Student: The target is the dehydratase medium subunit from Desulfofundulus: MSPVYARWTGERPAVVLMCPGRNVSEVLRREILLGLEEEGVPVVVQEGNGDAEELGHQAARLSPLEVGIGLDGQGKAVIHHRKLRRHQPVFTAHLNLRPEAARIVGTNAARLVKVLPFKSV

The starting minibinder is: QSFVDRFEDRLIDFLSKNDGDDDDDDMDKNEALIKRLIEIFRESGIPPDPNEIHRKIREIVKDYYDFKEKKVKNILIAVYAIFNELQNQ

Here is the predicted structure of the unmutated complex.
């Protein structure tokens, strides 16, 4: 019995950032993407459904790098990993309360790929 | 109970449930690493900081055999997830 997920079609392995199709902050999304770019880790954006934990878990399962980021319409972001259960993200940030942490979310997702220590918020 | 006790319980539980996937031939090395980490935390009495744990894992592993980078990564993933979970309680 195999779950059915979208297949990876990108040219190179990347972290997936998954967001809803509407009502997501473009500023927060851009800051997360810049955090990954600073660390030199590829990222692609995908549309998905659910809260940040569901989005992040789906993203991690799609990503060939096994790392996903969920950002929901409530400003919650999580970093997730393919090997974890949905309710067990590796990092959680409430970006409506601390929008400056958005860059750090992207940075730490990249550092998870590289097996480097997280930066503090 | 103490943060260290809860951390230990969650880490043992996490790693006992996800042991069959790896090509790692040495479950005893994982258990020894975890035991050493928990021993350090109990002796210090300090709540774990994930970045400090990351550095200690690297220090312990560098003197051992060809400990697979994938296994170190899996342990670090578990540590980060458990620390994140316990901080939100």
């Amino acid at each position: 019995m195999s779950p059915v997920y979208a297949r990876w079609t990108g040219e190179r392995p990347a972290v997936v950032l998954m967001c809803p199709g509407r009502n997501v902050s473009e500023v927060l999304r851009r800051e997360i993407l810049l955090g990954l770019e600073e660390e030199g880790v590829p990222v692609v954006v995908q549309e998905g459904n659910g809260d940040a934990e569901e989005l992040g878990h789906q993203a991690a399962r799609l990503s060939p790098l096994e790392v996903g980021i969920g950002l929901d319409g409530q400003g919650k972001a999580v970093i997730h990993h393919r090997k974890l259960r949905r309710h067990q993200p590796v990092f959680t940030a409430h970006l409506n309360l601390r929008p400056e942490a958005a860059r750090i979310v992207g940075t730490n997702a990249a550092r998870l790929v590289k097996v480097l220590p997280f930066k503090s918020v | 109970q103490s943060f260290v006790d809860r951390f230990e319980d969650r880490l043992i539980d996490f790693l006992s449930k996800n042991d069959g996937d790896d090509d790692d031939d040495d479950m005893d090395k994982n258990e020894a690493l975890i035991k050493r980490l928990i021993e350090i935390f109990r002796e210090s009495g300090i709540p774990p900081d994930p970045n400090e744990i990351h550095r200690k894992i690297r220090e312990i592993v560098k003197d051992y055999y060809d400990f697979k980078e994938k296994k170190v990564k899996n342990i670090l993933i578990a540590v980060y997830a458990i620390f994140n979970e316990l901080q939100n309680q």

How does it sit?

Tutor: Binder helix 4 lies across the target's strands around His81 and Val90. Helix 3 meets the target's loop from Val115 to Phe118, and helix 1 its loop from Lys83 to Arg85. Every structure here, and every verdict on binding, is computed rather than measured.

Student: Binder His54 hydrogen-bonds to the backbone of target Val115, and Tyr80 to that of target Phe118. Do His54 to Val and Tyr80 to Ile raise, lower or preserve binding?

Tutor: They lower predicted binding sharply, leaving no reliable pose. Neither new side chain can hydrogen-bond, which may explain it.

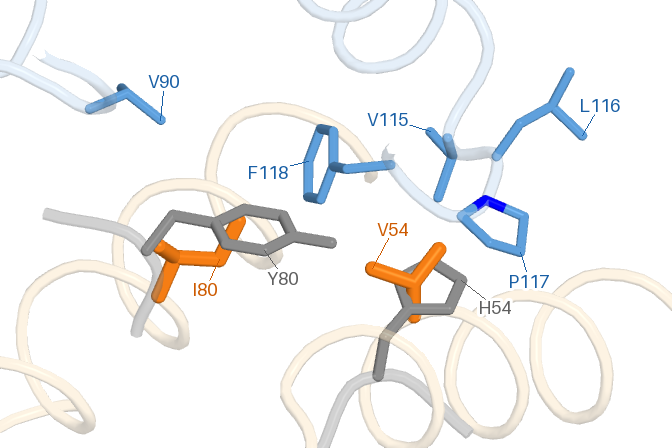
His54 to Val and Tyr80 to Ile near target Val90 and Val115 to Phe118, with old side chains gray, new ones orange and target residues blue. Here and below, any dashes link polar atoms that lie close in one sampled model; only those that persist from model to model count as bonds in the text.

Student: Binder Arg58 also bonds to target Val115's backbone, while Asn84 hydrogen-bonds to target Pro89 and Thr92. Is the mutant with Arg58 to Lys and Asn84 to Ala a weaker or stronger partner?

Tutor: Weaker, the prediction says, with its placement uncertain. Alanine cannot replace the amide's bonds to the strand, though either mutation could be responsible.

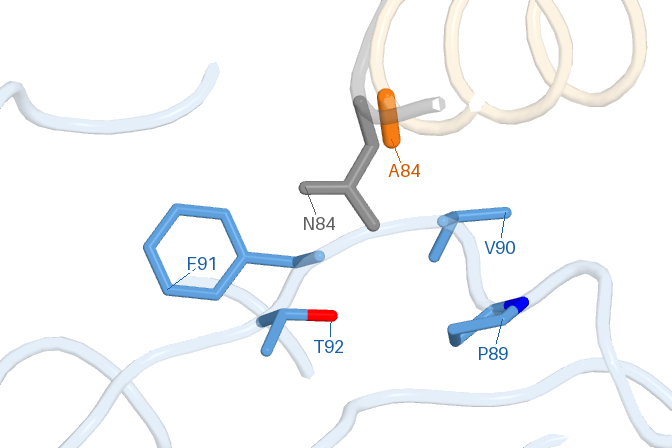
Asn84 to Ala beside target Pro89 to Thr92.

Student: Binder Asn51 bonds to target Phe118's backbone, and Ala81 rests against target Leu84 and Val90. Do Asn51 to Val and Ala81 to Ile weaken the interaction?

Tutor: Yes, greatly, in a prediction that settles on no pose. Valine cannot make that bond, and isoleucine may crowd a tight spot.

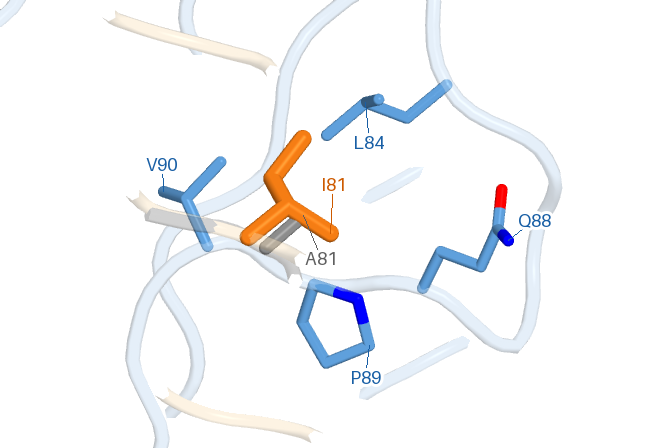
Ala81 to Ile, overlaid on the earlier pose, near target Leu84 and Val90.

Student: Binder Arg10 grazes target Gln88, and Tyr80 lies against target Val90 and Phe118. What do Arg10 to Ala and Tyr80 to Val do?

Tutor: Predicted binding falls steeply, and no trustworthy pose emerges. Valine may be too short to span tyrosine's site.

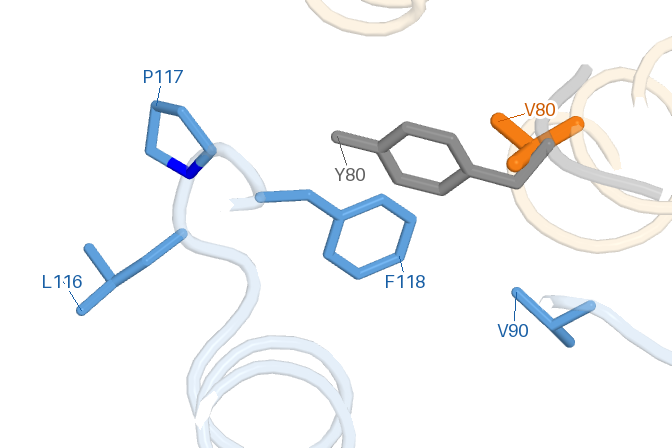
Tyr80 to Val near target Val90 and Phe118.

Student: Binder Lys17 sits near the like charge of target Arg85, and Asn18 brushes target Lys83. Weaker or stronger with Lys17 to Glu and Asn18 to Met?

Tutor: Much stronger, as modelled, so this becomes the current lead. Glu17 forms a salt bridge with target Arg85, and Met18 nestles against target Lys83 and Leu84. Charge pairing and added hydrophobic contact could both help.

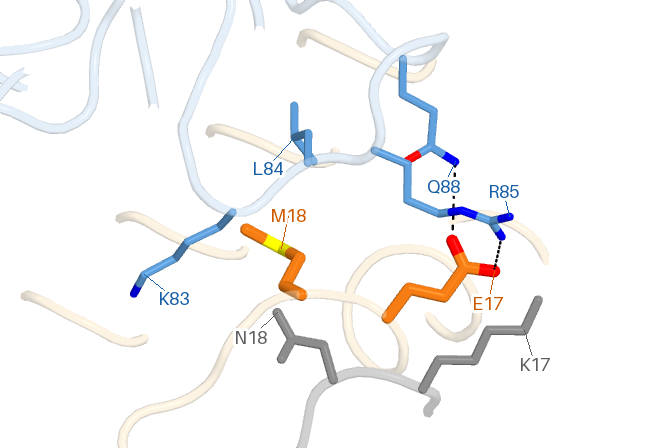
Lys17 to Glu and Asn18 to Met beside target Lys83, Leu84 and Arg85.

Student: Binder Arg10 still skims target Gln88, and Ala81 now only grazes target Leu84 and Val90. Do Arg10 to Met and Ala81 to Glu weaken the interaction?

Tutor: Yes, severely, and the prediction finds no dependable pose. A larger, charged side chain probably fits poorly beside those greasy residues.

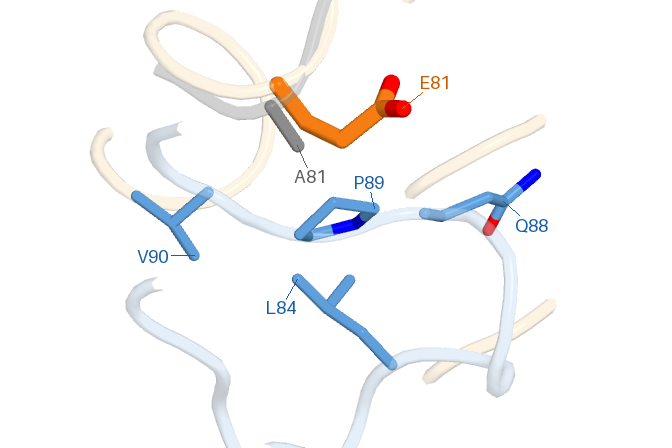
Ala81 to Glu near target Leu84, Gln88 and Val90.

Student: Binder Asn74 hydrogen-bonds to target Lys83, and Tyr80 to target Phe118's backbone. How do Asn74 to Asp and Tyr80 to His affect binding?

Tutor: They lower it in the prediction. Asp74 gains a salt bridge with target Lys83, but His80 lacks the backbone bond, and binder Asp19 loses its bridge to target Arg82. The losses may outweigh the gain.

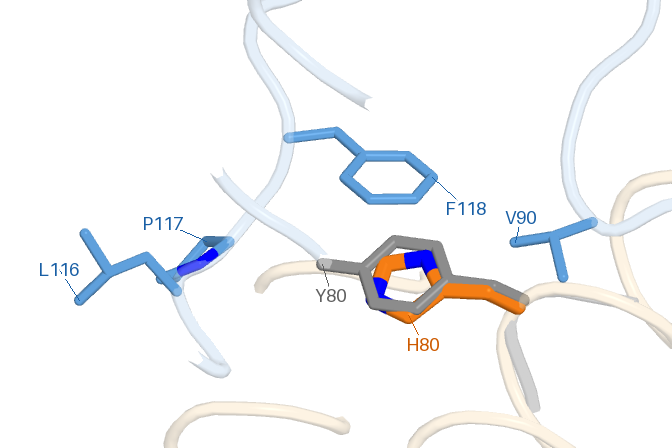
Tyr80 to His near target Val90 and Phe118.

Student: Take Arg10 to His, beside target Gln88, with Glu17 to Asp, where glutamate touches and pairs with target Arg85. Weaker or stronger?

Tutor: Weaker, by prediction. The shorter Asp17 keeps the salt bridge but lies less snugly, and His10 makes no lasting contact. These small differences don't clearly explain the drop.

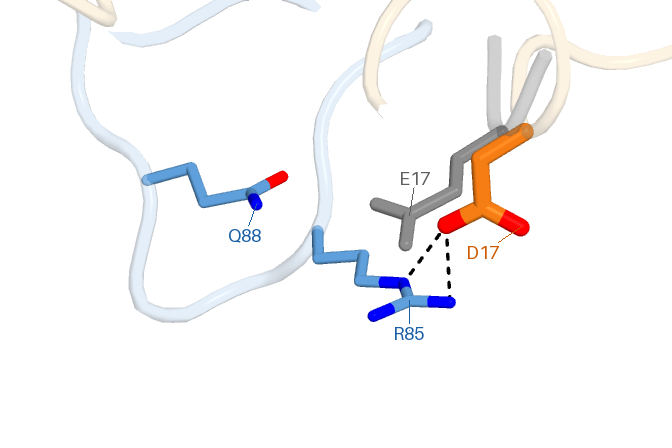
Glu17 to Asp near target Arg85 and Gln88.

Student: Binder Phe14 leans on target Leu84 and Gln88, and Arg58 bonds to target Val115's backbone. Do Phe14 to Val and Arg58 to Met weaken the interaction?

Tutor: No, the modelled interaction tightens, and this becomes the current lead. Val14 only brushes the target and Met58 has no stable contact, but binder Asn51 now presses on target Phe118, and Ala81 on target Leu84. Perhaps the helices seat better. Arg58's bond looks dispensable, casting suspicion on the earlier Asn84 mutation.

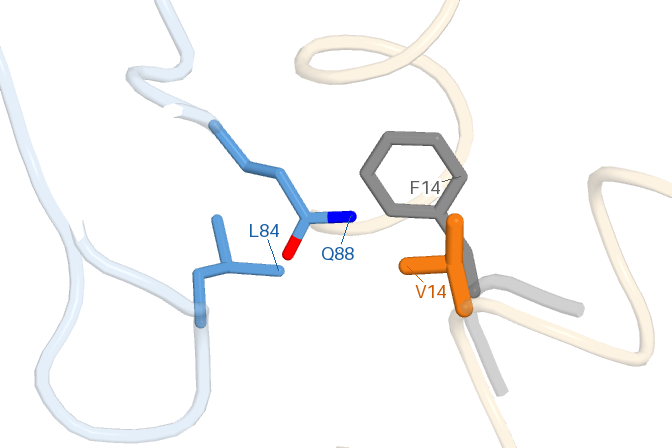
Phe14 to Val near target Leu84 and Gln88.

Student: What about Arg10 to Tyr, at the edge of target Gln88, and Asn51 to Leu, where asparagine bonds to target Phe118's backbone?

Tutor: Predicted binding drops. Tyr10 stays peripheral, while Leu51 touches target Pro117 and Phe118 without the hydrogen bond, the likely cost.

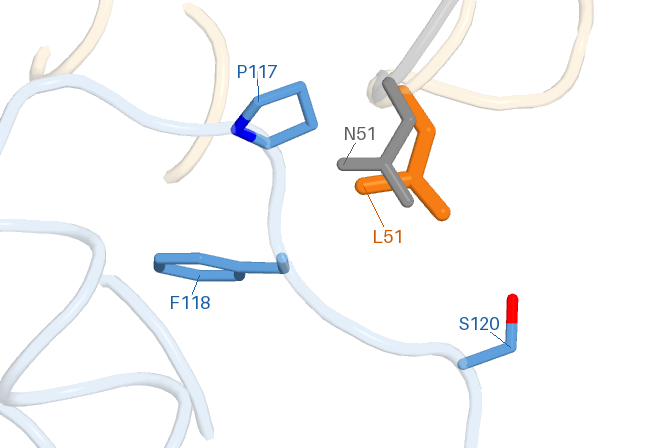
Asn51 to Leu beside target Pro117, Phe118 and Ser120.

Student: Binder Asp28 has no lasting target contact, while Tyr80 meets target Val90 and Phe118. Is the mutant with Asp28 to Lys and Tyr80 to Lys weaker or stronger?

Tutor: Apparently neither, by prediction, so the current lead stays. Lys28 remains uninvolved. Lys80 loses the backbone bond but touches target Val90, Leu112 and Phe118, so its long aliphatic stem may substitute for the ring.

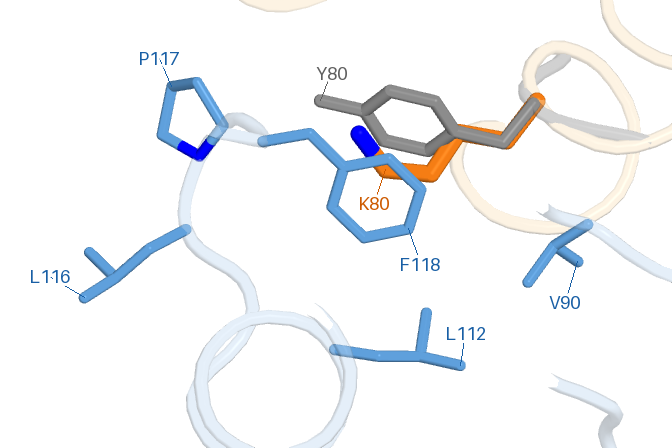
Tyr80 to Lys among target Val90, Leu112 and Phe118.

Student: Neither binder Leu15 nor Asp23 steadily touches the target. Do Leu15 to Gly and Asp23 to Lys weaken the interaction?

Tutor: Yes, predicted binding is far weaker. Neither new residue engages the target, and binder Asn74 loses its bond to target Lys83. Glycine may destabilize helix 1, an effect contacts alone wouldn't show.

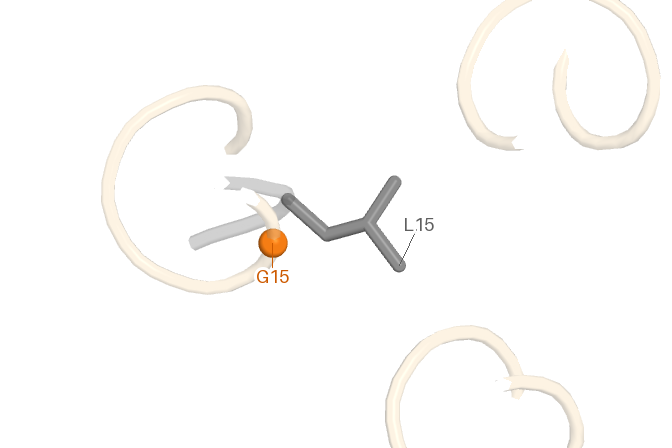
Leu15 to Gly, with no target residue close enough to draw.

Student: Binder Arg55 skims target Pro117. Does Arg55 to Tyr, with Tyr80 to Lys again beside target Val90 and Phe118, change binding?

Tutor: The pair preserves predicted binding and is not kept. Tyr55 settles against target Pro117 and Lys80 retains both neighbors, perhaps offsetting the backbone bonds lost at binder positions 54 and 80.

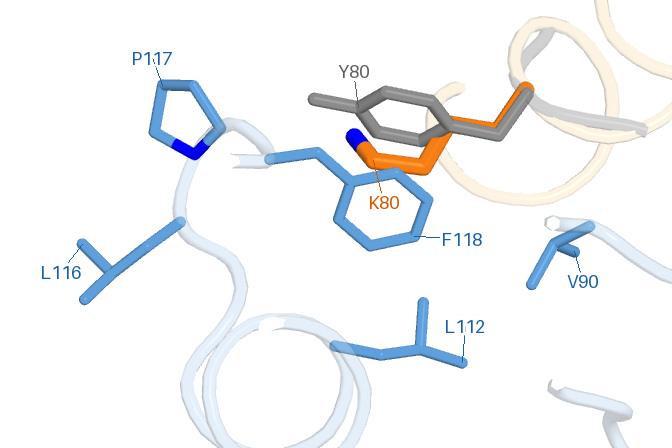
Tyr80 to Lys near target Val90, Leu112 and Phe118.

Student: Binder Ile77 rests on target His81 and Leu84, and Arg10 grazes target Gln88. Weaker or stronger with Arg10 to Trp and Ile77 to Ser?

Tutor: Weaker, as computed, and the pose shifts. Trp10 finds no steady partner, and binder Ser77 and Met18 both lose target Leu84. Serine is probably too small and polar to cover that leucine.

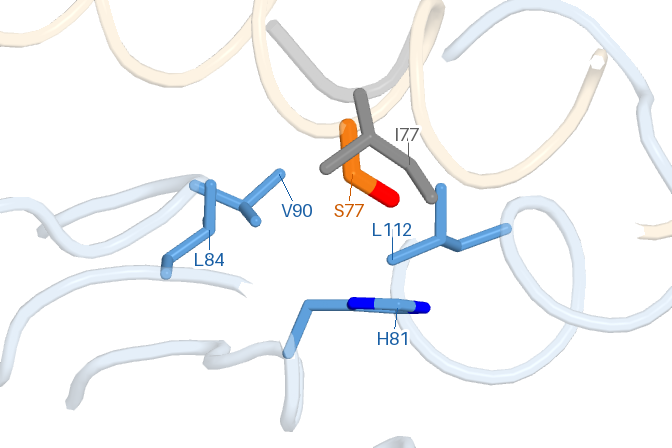
Ile77 to Ser near target His81 and Leu84.

Student: Binder Glu17 pairs with target Arg85, and Asn88 brushes target Thr92 and His94. Do Glu17 to Lys and Asn88 to Ala weaken the interaction?

Tutor: No, the predicted interaction is essentially unaffected, and the current lead stays. The salt bridge disappears and Ala88 makes no lasting contact. So the bridge seems optional here, and Met18 may have contributed more to the earlier gain.

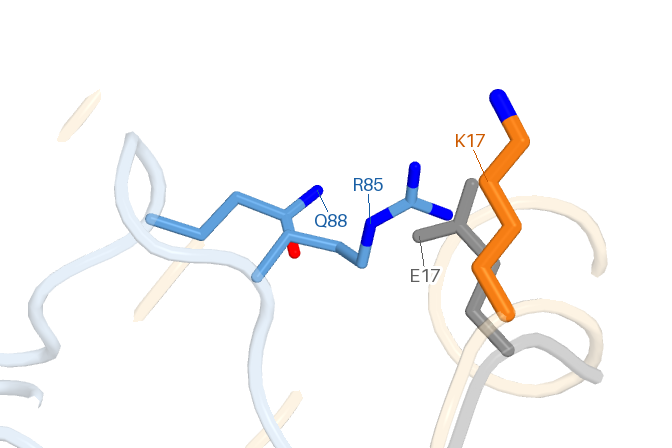
Glu17 to Lys near target Arg85 and Gln88.

Student: Binder Lys73 lies against target Val115, and Tyr80 against target Val90 and Phe118. What do Lys73 to Gly and Tyr80 to Ile do?

Tutor: They lower predicted binding greatly. Gly73 hardly reaches target Val115 and may loosen helix 4. Ile80 touches target Val90, Phe91 and Phe118, but lacks the backbone bond and may suit the site less than flexible lysine.

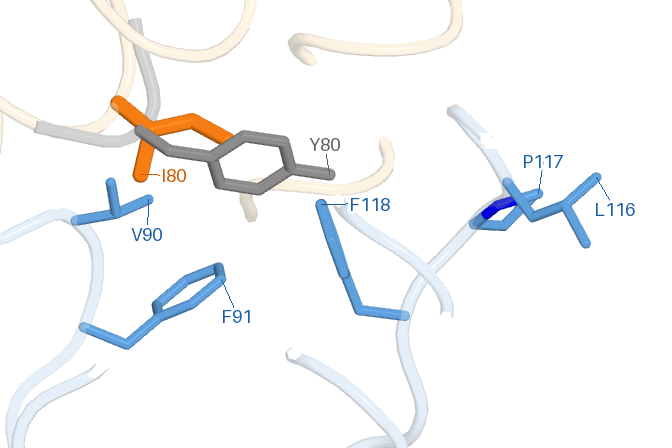
Tyr80 to Ile near target Val90, Phe91 and Phe118.

Student: With binder Tyr80 on target Val90 and Phe118, and Ala81 on target Leu84, do Tyr80 to Trp and Ala81 to Arg make a weaker or stronger partner?

Tutor: Far weaker, the prediction suggests. Trp80 loses target Val90 and the backbone bond, while Arg81 touches target Leu84 and Gln88. Their combined bulk may hold helix 4 away.

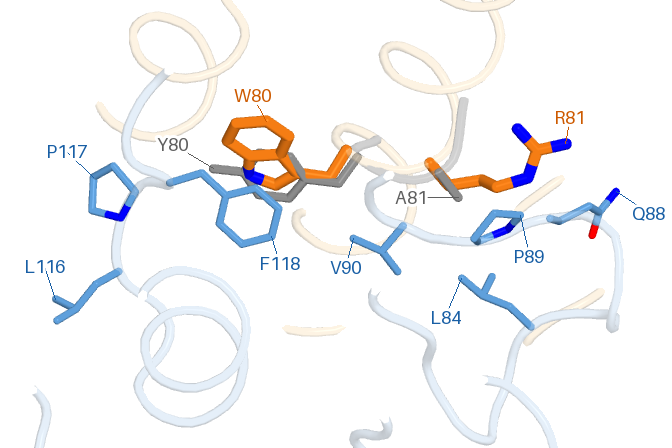
Tyr80 to Trp and Ala81 to Arg near target Leu84, Gln88, Val90 and Phe118.

Student: Which design is best overall?

Tutor: The one carrying Phe14 to Val, Lys17 to Glu, Asn18 to Met and Arg58 to Met. It has a confidently modelled interface and is predicted to bind far better than the start: QSFVDRFEDRLIDVLSEMDGDDDDDDMDKNEALIKRLIEIFRESGIPPDPNEIHRKIMEIVKDYYDFKEKKVKNILIAVYAIFNELQNQ

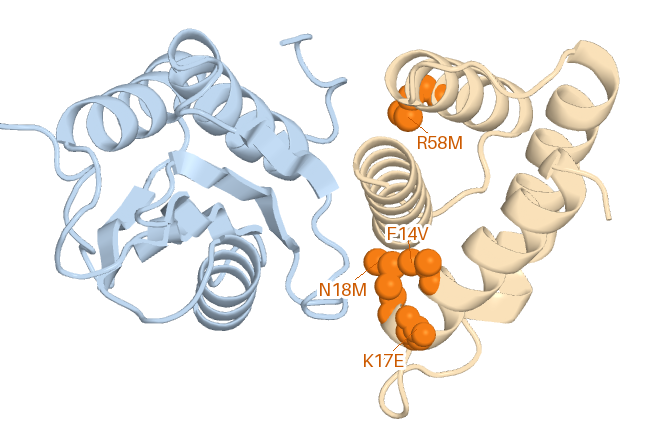
The final complex, with the target pale blue, the binder pale orange and the mutated side chains as orange spheres.

Student: So what does this target want?

Tutor: Mutations came in pairs, so individual roles are inferred. The predictions favor polar side chains that reach the target's exposed backbone: binder Asn51 and His54 at the loop from Val115 to Phe118, and binder Asn84 at the strand around Thr92. They favor hydrophobic cover for target Leu84 from binder Met18, Ile77 and a small Ala81. Binder position 80 suits tyrosine against target Val90 and Phe118, with lysine tolerated, and Glu17 complements target Arg85 without seeming essential.

They disfavor larger residues at binder position 81, valine, isoleucine, histidine or tryptophan at 80, glycine within the helices, and trading backbone hydrogen bonds at 51, 54 or 84 for nonpolar side chains. Every mutant replacing binder Arg10 also fares worse, though its faint contact doesn't explain why and the accompanying mutations may be responsible.